# Antibody substitutions against an Ig-like domain-containing protein from Adineta steineri

A tyrosine, the first of an adjacent pair, stands where a serine-rich loop runs into a strand of the target, an Ig-like domain-containing protein from Adineta steineri. The binder is an antibody Fv directed at this site. All structures and outcomes here are computational predictions, not measurements.

Target sequence, possibly one domain of the protein: MNDVTRLATAGSGLTSDYSLFSTGTWVRFSGAGGTQIITSSPGLYHCTAQYSGWYSGSLPSSGETVNGTVCYTYSASSCYYANIISVTNCGSFYVYDLVNPSMSYMRYCTV

Starting Fv: VH: QVQLQESGPGLVAPSQSLSITCTVSGFSLTDYDVNWVRQPPGKGLEWLGMILYDGDTNYNSALKSRLSISKDNSKSQVFLKMNSLHTDDTARYYCARTGDFLKLYWGQGTTLTVSS VL: DIVLTQSPASLSASVGETVTITCRASGNLNYNLAWYQQKQGKSPQLLVYYAFMLADGVPSRFSGSGSGTQYSLKINSLQPDDFGSYYCQHEDNHLLTFGGGTKLEIK

Numbering is sequential along each chain. Binder residues are marked VH or VL, and unmarked residues belong to the target. Each mutant is compared with the template, the best design up to that point.

At the start, VH D33 and VH Y53 meet Y74, VH F101 hydrogen-bonds backbone to backbone with Y80, and VH L102 rests against Y81. VL Y50 covers N83 and I84, while VL H94 lies against Y74 and M103.

## Mutant 1

VL Y50->L/VL H94->M leaves the modelled interaction about as strong as before. In CDR-L2, leucine gives up the tyrosine's hydrogen bond to the I84 backbone and contacts A82 and I84 instead of N83 and I84. In CDR-L3, methionine keeps the histidine's neighbors, Y74 and M103. Nonpolar contact may be enough at these positions.

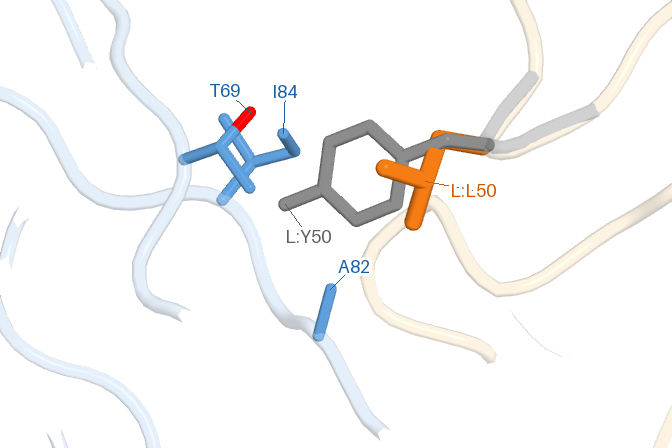
VL Y50->L near T69, A82 and I84, with the old side chain gray, the new one orange and target residues blue. Throughout, dashed lines are the polar contacts of just the one model drawn; the text goes by what most predictions agree on, which may be fewer bonds.

## Mutant 2

VL M53->L/VL H94->F is neither favored nor disfavored by the calculation. VL position 53, in CDR-L2, goes from no steady contact to brushing I84. VL F94 sits against Y74 and M103, as histidine and methionine do, suggesting a tolerant spot.

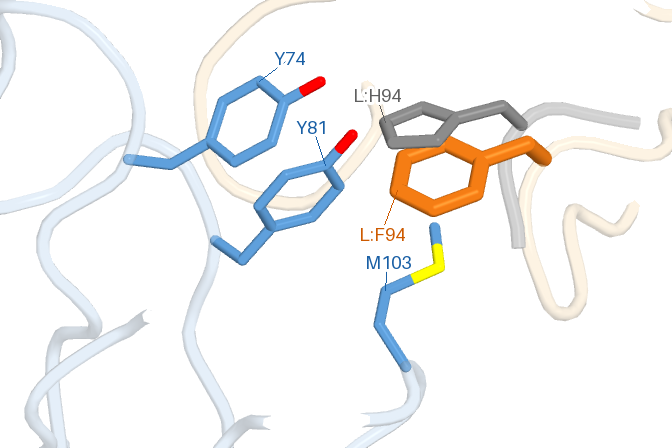
VL H94->F beside Y74, Y81 and M103.

## Mutant 3

With VH D33->F/VH F101->R, the modelled interaction gets far weaker. No reliable pose emerges, so the new contacts are unknown. In the template, VH D33 of CDR-H1 hydrogen-bonds to Y74, and VH F101 of CDR-H3 lies against T69, A82 and I84. Replacing a small acceptor with a ring, or putting charge on a largely nonpolar patch, could each be responsible.

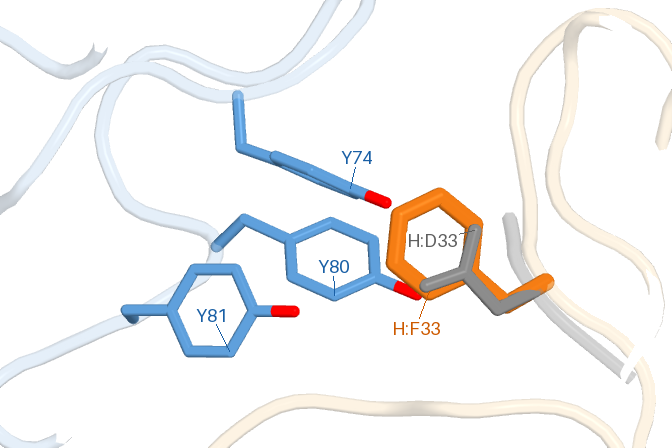
VH D33->F laid onto the earlier pose, with Y74, Y80 and Y81.

## Mutant 4

VH F101->L/VL N30->S makes little difference to predicted binding. Leucine loses the ring's contacts with T69, A82 and I84, but keeps the backbone bond to Y80 and adds one to C79. Such bonds need no particular side chain, which may explain the tolerance. VL position 30, in CDR-L1, touches the target only lightly either way.

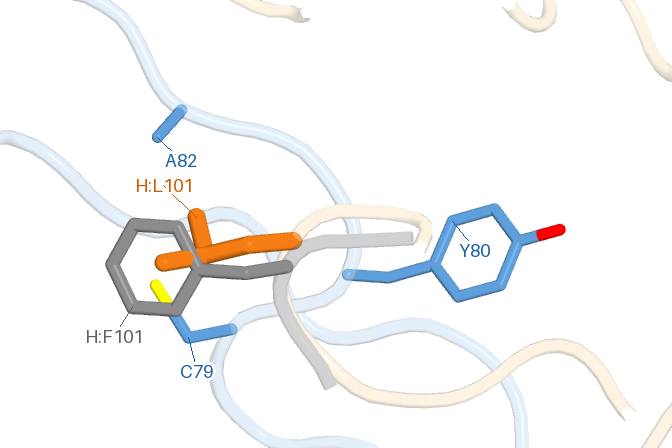
VH F101->L near C79, Y80 and A82.

## Mutant 5

For VH T98->F/VL D92->F, the calculation shows no real preference. The new CDR-H3 ring turns a glancing contact with Y80 into a fuller one, and the CDR-L3 ring settles against Y18, S102 and M103, where aspartate hardly reached. The contacts do not explain why this extra packing brings no gain.

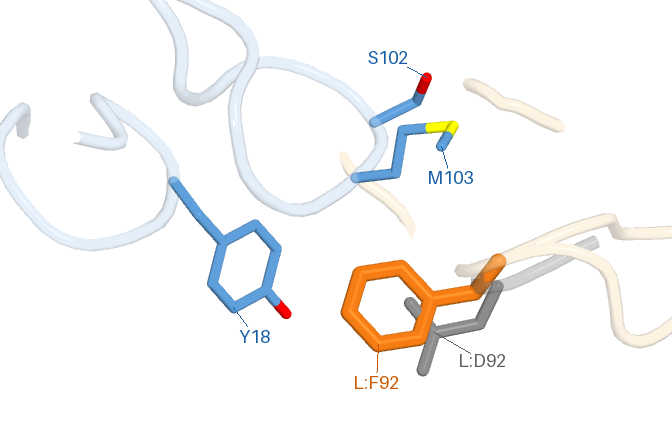
VL D92->F with Y18, S102 and M103.

## Mutant 6

VH Y53->F/VH L102->G is favored by the calculation and becomes the template. Without its hydroxyl, the CDR-H2 ring keeps Y74 and S75 and also reaches L44, a nonpolar neighbor that plausibly suits phenylalanine. Glycine in CDR-H3 loses the leucine's contact with Y81 but forms a backbone bond with Y80. VH D31 and VH Y32 also engage A76. This mutant alone cannot assign the gain to either substitution.

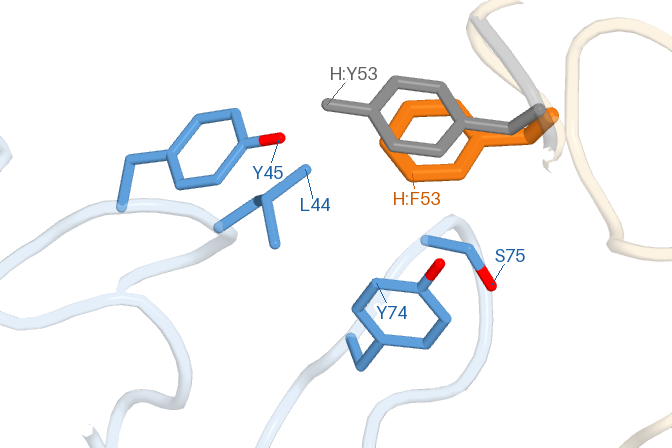
VH Y53->F among L44, Y45, Y74 and S75.

## Mutant 7

Predicted binding holds level with VH D31->E/VH D100->P. In CDR-H1, glutamate keeps the bond to S75 but loses the backbone bond with A76. In CDR-H3, proline cannot replace the aspartate's hydrogen bonds to the S78 and C79 backbone. The pose shifts, and new contacts from VH Y32 and VH D33 to Y80 may compensate.

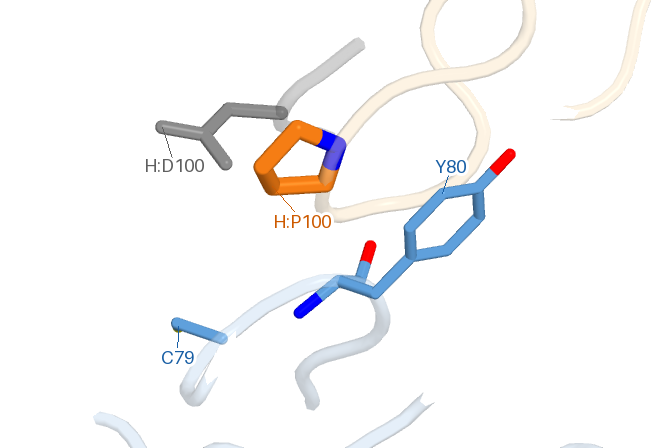
VH D100->P next to C79 and Y80.

## Mutant 8

The modelled interaction gets weaker with VH L52->F/VH F53->Q. VH position 52 only skims Y74 with either side chain. Glutamine at VH position 53 retains Y74 but loses L44 and S75, and CDR-H1 loses contacts with A76. Removing the ring is the likelier cause, though it is not tested alone.

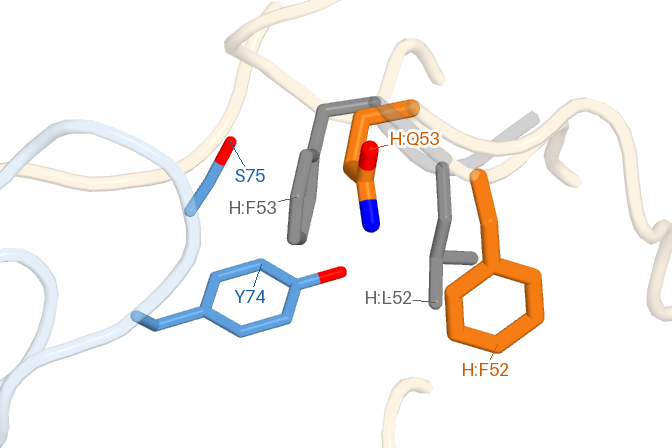
VH L52->F/VH F53->Q near Y74 and S75.

## Mutant 9

VH D31->Y/VH D33->H is strongly disfavored by the calculation. The complex has no trustworthy pose. In the template, these aspartates hold CDR-H1 against Y74, S75 and A76. Both mutants that put a ring at VH position 33 fare very poorly, hinting that Y74 needs a small acceptor there, although each carries a second substitution.

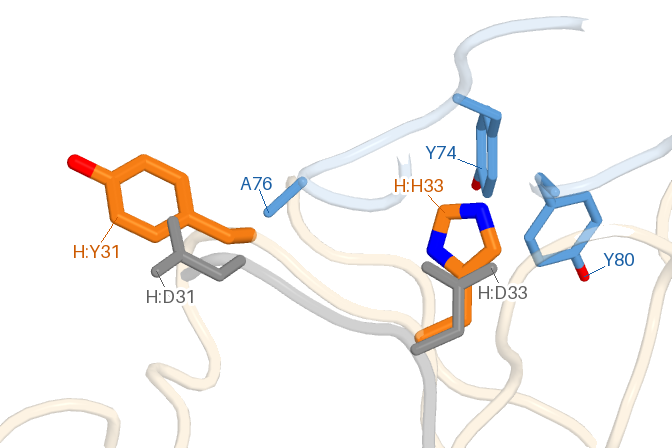
VH D31->Y/VH D33->H laid onto the earlier pose, with Y74, A76 and Y80.

## Mutant 10

VH D31->Q/VH D54->N has no appreciable effect on the modelled interaction. Glutamine preserves the contacts with S75 and A76, whose hydrogen bonds involve backbone atoms, so charge seems unnecessary at VH position 31. Asparagine in CDR-H2 loses only a faint touch on Y45.

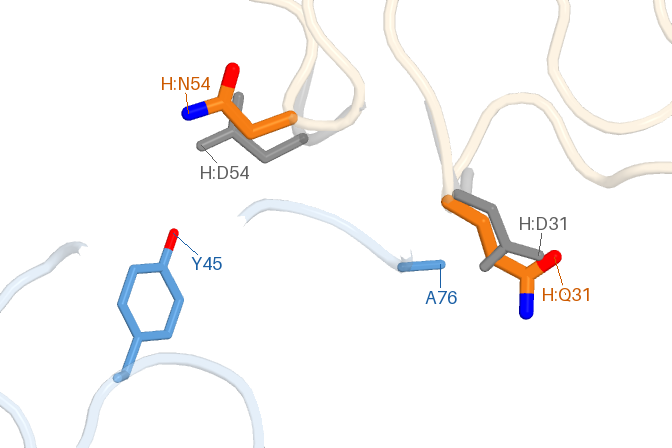
VH D31->Q/VH D54->N with Y45 and A76.

## Mutant 11

VH T98->F/VH D100->E comes out about even with the template in the calculation. This time phenylalanine only grazes Y80, less contact than threonine now makes. The longer acid trades the S78 and C79 backbone bonds for a bond to S77 and contact with Y80, apparently a fair exchange.

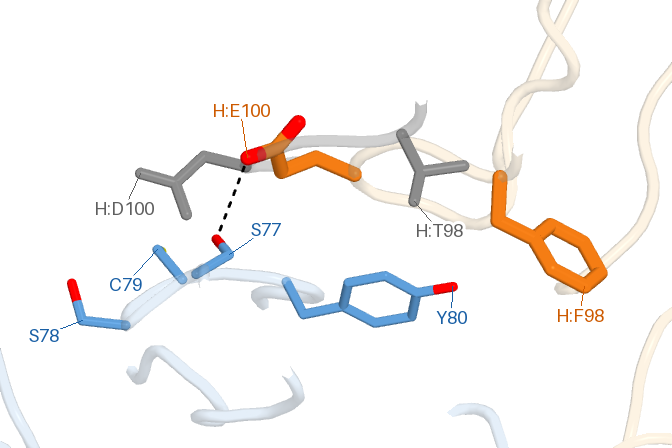
VH T98->F/VH D100->E along S77, S78, C79 and Y80.

## Mutant 12

With VH K103->R/VL E91->H, computed binding is essentially unchanged. Neither basic residue in CDR-H3 makes steady contact. In CDR-L3, histidine replaces the glutamate's hydrogen bond to Y81 with one to the Y80 backbone and lies against both tyrosines. The pair seems to accept more than one polar partner.

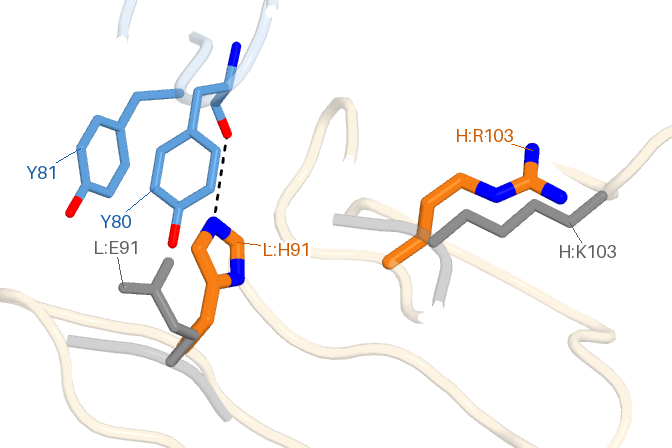
VH K103->R/VL E91->H, shown with Y80 and Y81.

## Mutant 13

The modelled interaction gets stronger with VH L52->R/VL D92->I, and both substitutions enter the template. Isoleucine nestles against M103, which aspartate scarcely met, and a hydrocarbon is a natural partner for methionine. However, phenylalanine also reached M103 in mutant 5 without benefit. Arginine, like leucine, only brushes Y74 in this model, so the source of the gain is uncertain.

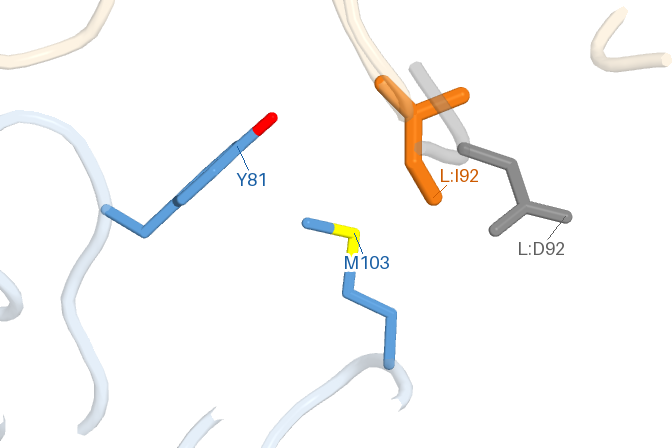
VL D92->I near Y81 and M103.

## Mutant 14

VH G102->L is favored by the calculation and is carried forward. Glycine has only marginal contact with Y80 in this template. The restored leucine makes a backbone bond with Y80 and presses against both Y80 and Y81, probably helping by covering their rings. VL N30, VL Y31 and VL N32 gain contacts, while VL E91 lets go of Y81. In hindsight, the gain in mutant 6 more likely came from VH F53, though the background differs.

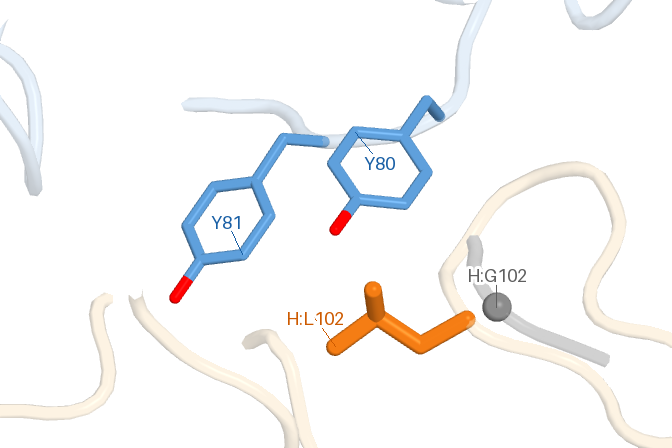
VH G102->L beside Y80 and Y81.

## Mutant 15

VH D100->W makes the modelled interaction much weaker. Aspartate fits against S77 and C79 and bonds to the S78 and C79 backbone, whereas tryptophan only grazes C79, Y80 and A82. The pose shifts and CDR-H1 leaves A76. Since proline and glutamate also gave up those bonds without evident cost, bulk is the more plausible problem.

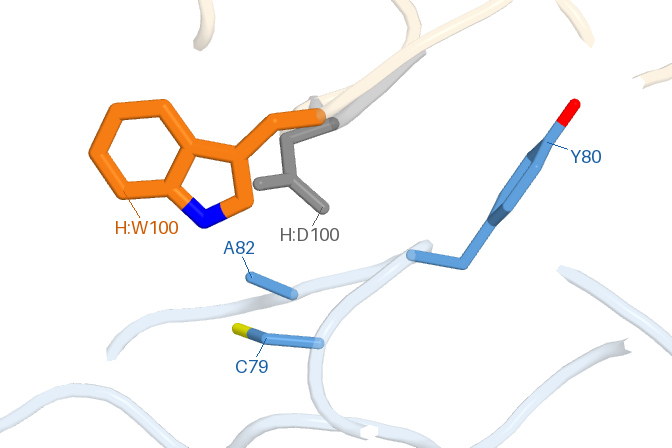
VH D100->W near C79, Y80 and A82.

## Mutant 16

The calculation disfavors VH R52->G/VL N93->V. In the current template, arginine lies against Y74 and hydrogen-bonds to it, and glycine loses both interactions. Valine in CDR-L3 gains Y51, Y74 and Y81, where asparagine only skimmed M103, but the bonds from VL H90 to Y81 and VL H94 to Y51 disappear. Either substitution could carry the cost.

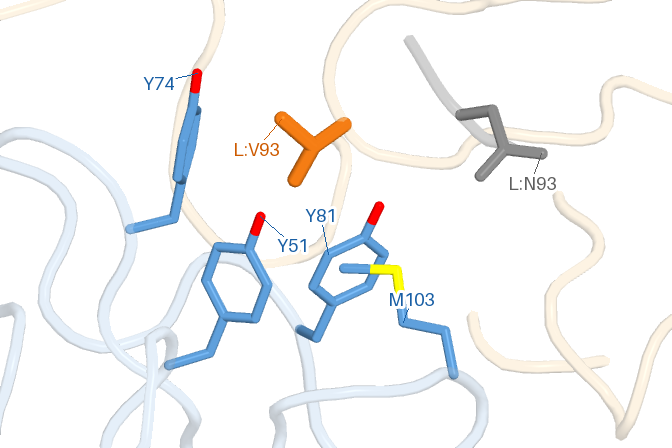
VL N93->V among Y51, Y74, Y81 and M103.

## Mutant 17

With VH R52->K/VH G99->V, the modelled interaction weakens. Lysine keeps the charge but hardly reaches Y74, suggesting that arginine's flat, hydrogen-bonding guanidinium matters more than charge alone. Valine, like glycine, makes little contact with S77 and Y80, yet it may strain CDR-H3, as neighboring VH D100 loses its bond to S78. The two effects cannot be separated.

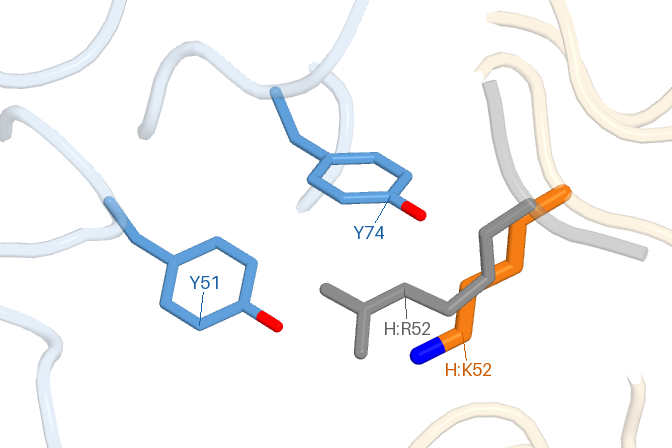
VH R52->K with Y51 and Y74.

## The final design

Mutant 14 is the best design overall, with a confidently modelled interface and far stronger predicted binding than the start. It carries VH L52->R/VH Y53->F/VL D92->I, with VH L102 back in place.

Final Fv: VH: QVQLQESGPGLVAPSQSLSITCTVSGFSLTDYDVNWVRQPPGKGLEWLGMIRFDGDTNYNSALKSRLSISKDNSKSQVFLKMNSLHTDDTARYYCARTGDFLKLYWGQGTTLTVSS VL: DIVLTQSPASLSASVGETVTITCRASGNLNYNLAWYQQKQGKSPQLLVYYAFMLADGVPSRFSGSGSGTQYSLKINSLQPDDFGSYYCQHEINHLLTFGGGTKLEIK

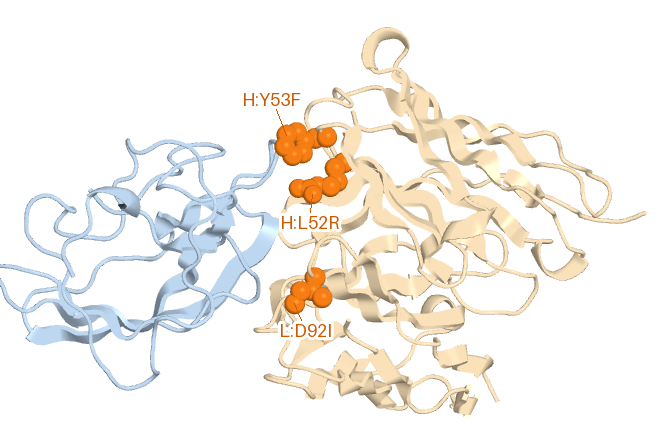
The final complex, with the target pale blue, the binder pale orange and side chains that differ from the start as orange spheres.

## What the target wants

The predictions favor a binder that surrounds Y74 and follows the backbone from S78 to Y80. Around Y74, they favor a small acceptor at VH position 33, arginine at VH position 52 and a nonpolar ring at VH position 53 that also reaches L44, although these preferences come from paired substitutions.

In CDR-H3, the clearest preference is for leucine over glycine at VH position 102, covering Y80 and Y81. VH position 101 contributes backbone bonds and accepts phenylalanine or leucine, while VH position 100 accepts aspartate, glutamate or proline. On the light chain, VL H90, VL E91 and VL H94 hydrogen-bond to the target's tyrosines, with the last two open to substitution, and isoleucine at VL position 92 appears to suit M103.

The calculation argues most directly against tryptophan at VH position 100. With less certainty, it warns against rings at VH position 33, arginine at VH position 101, and giving up VH R52 or the ring at VH position 53.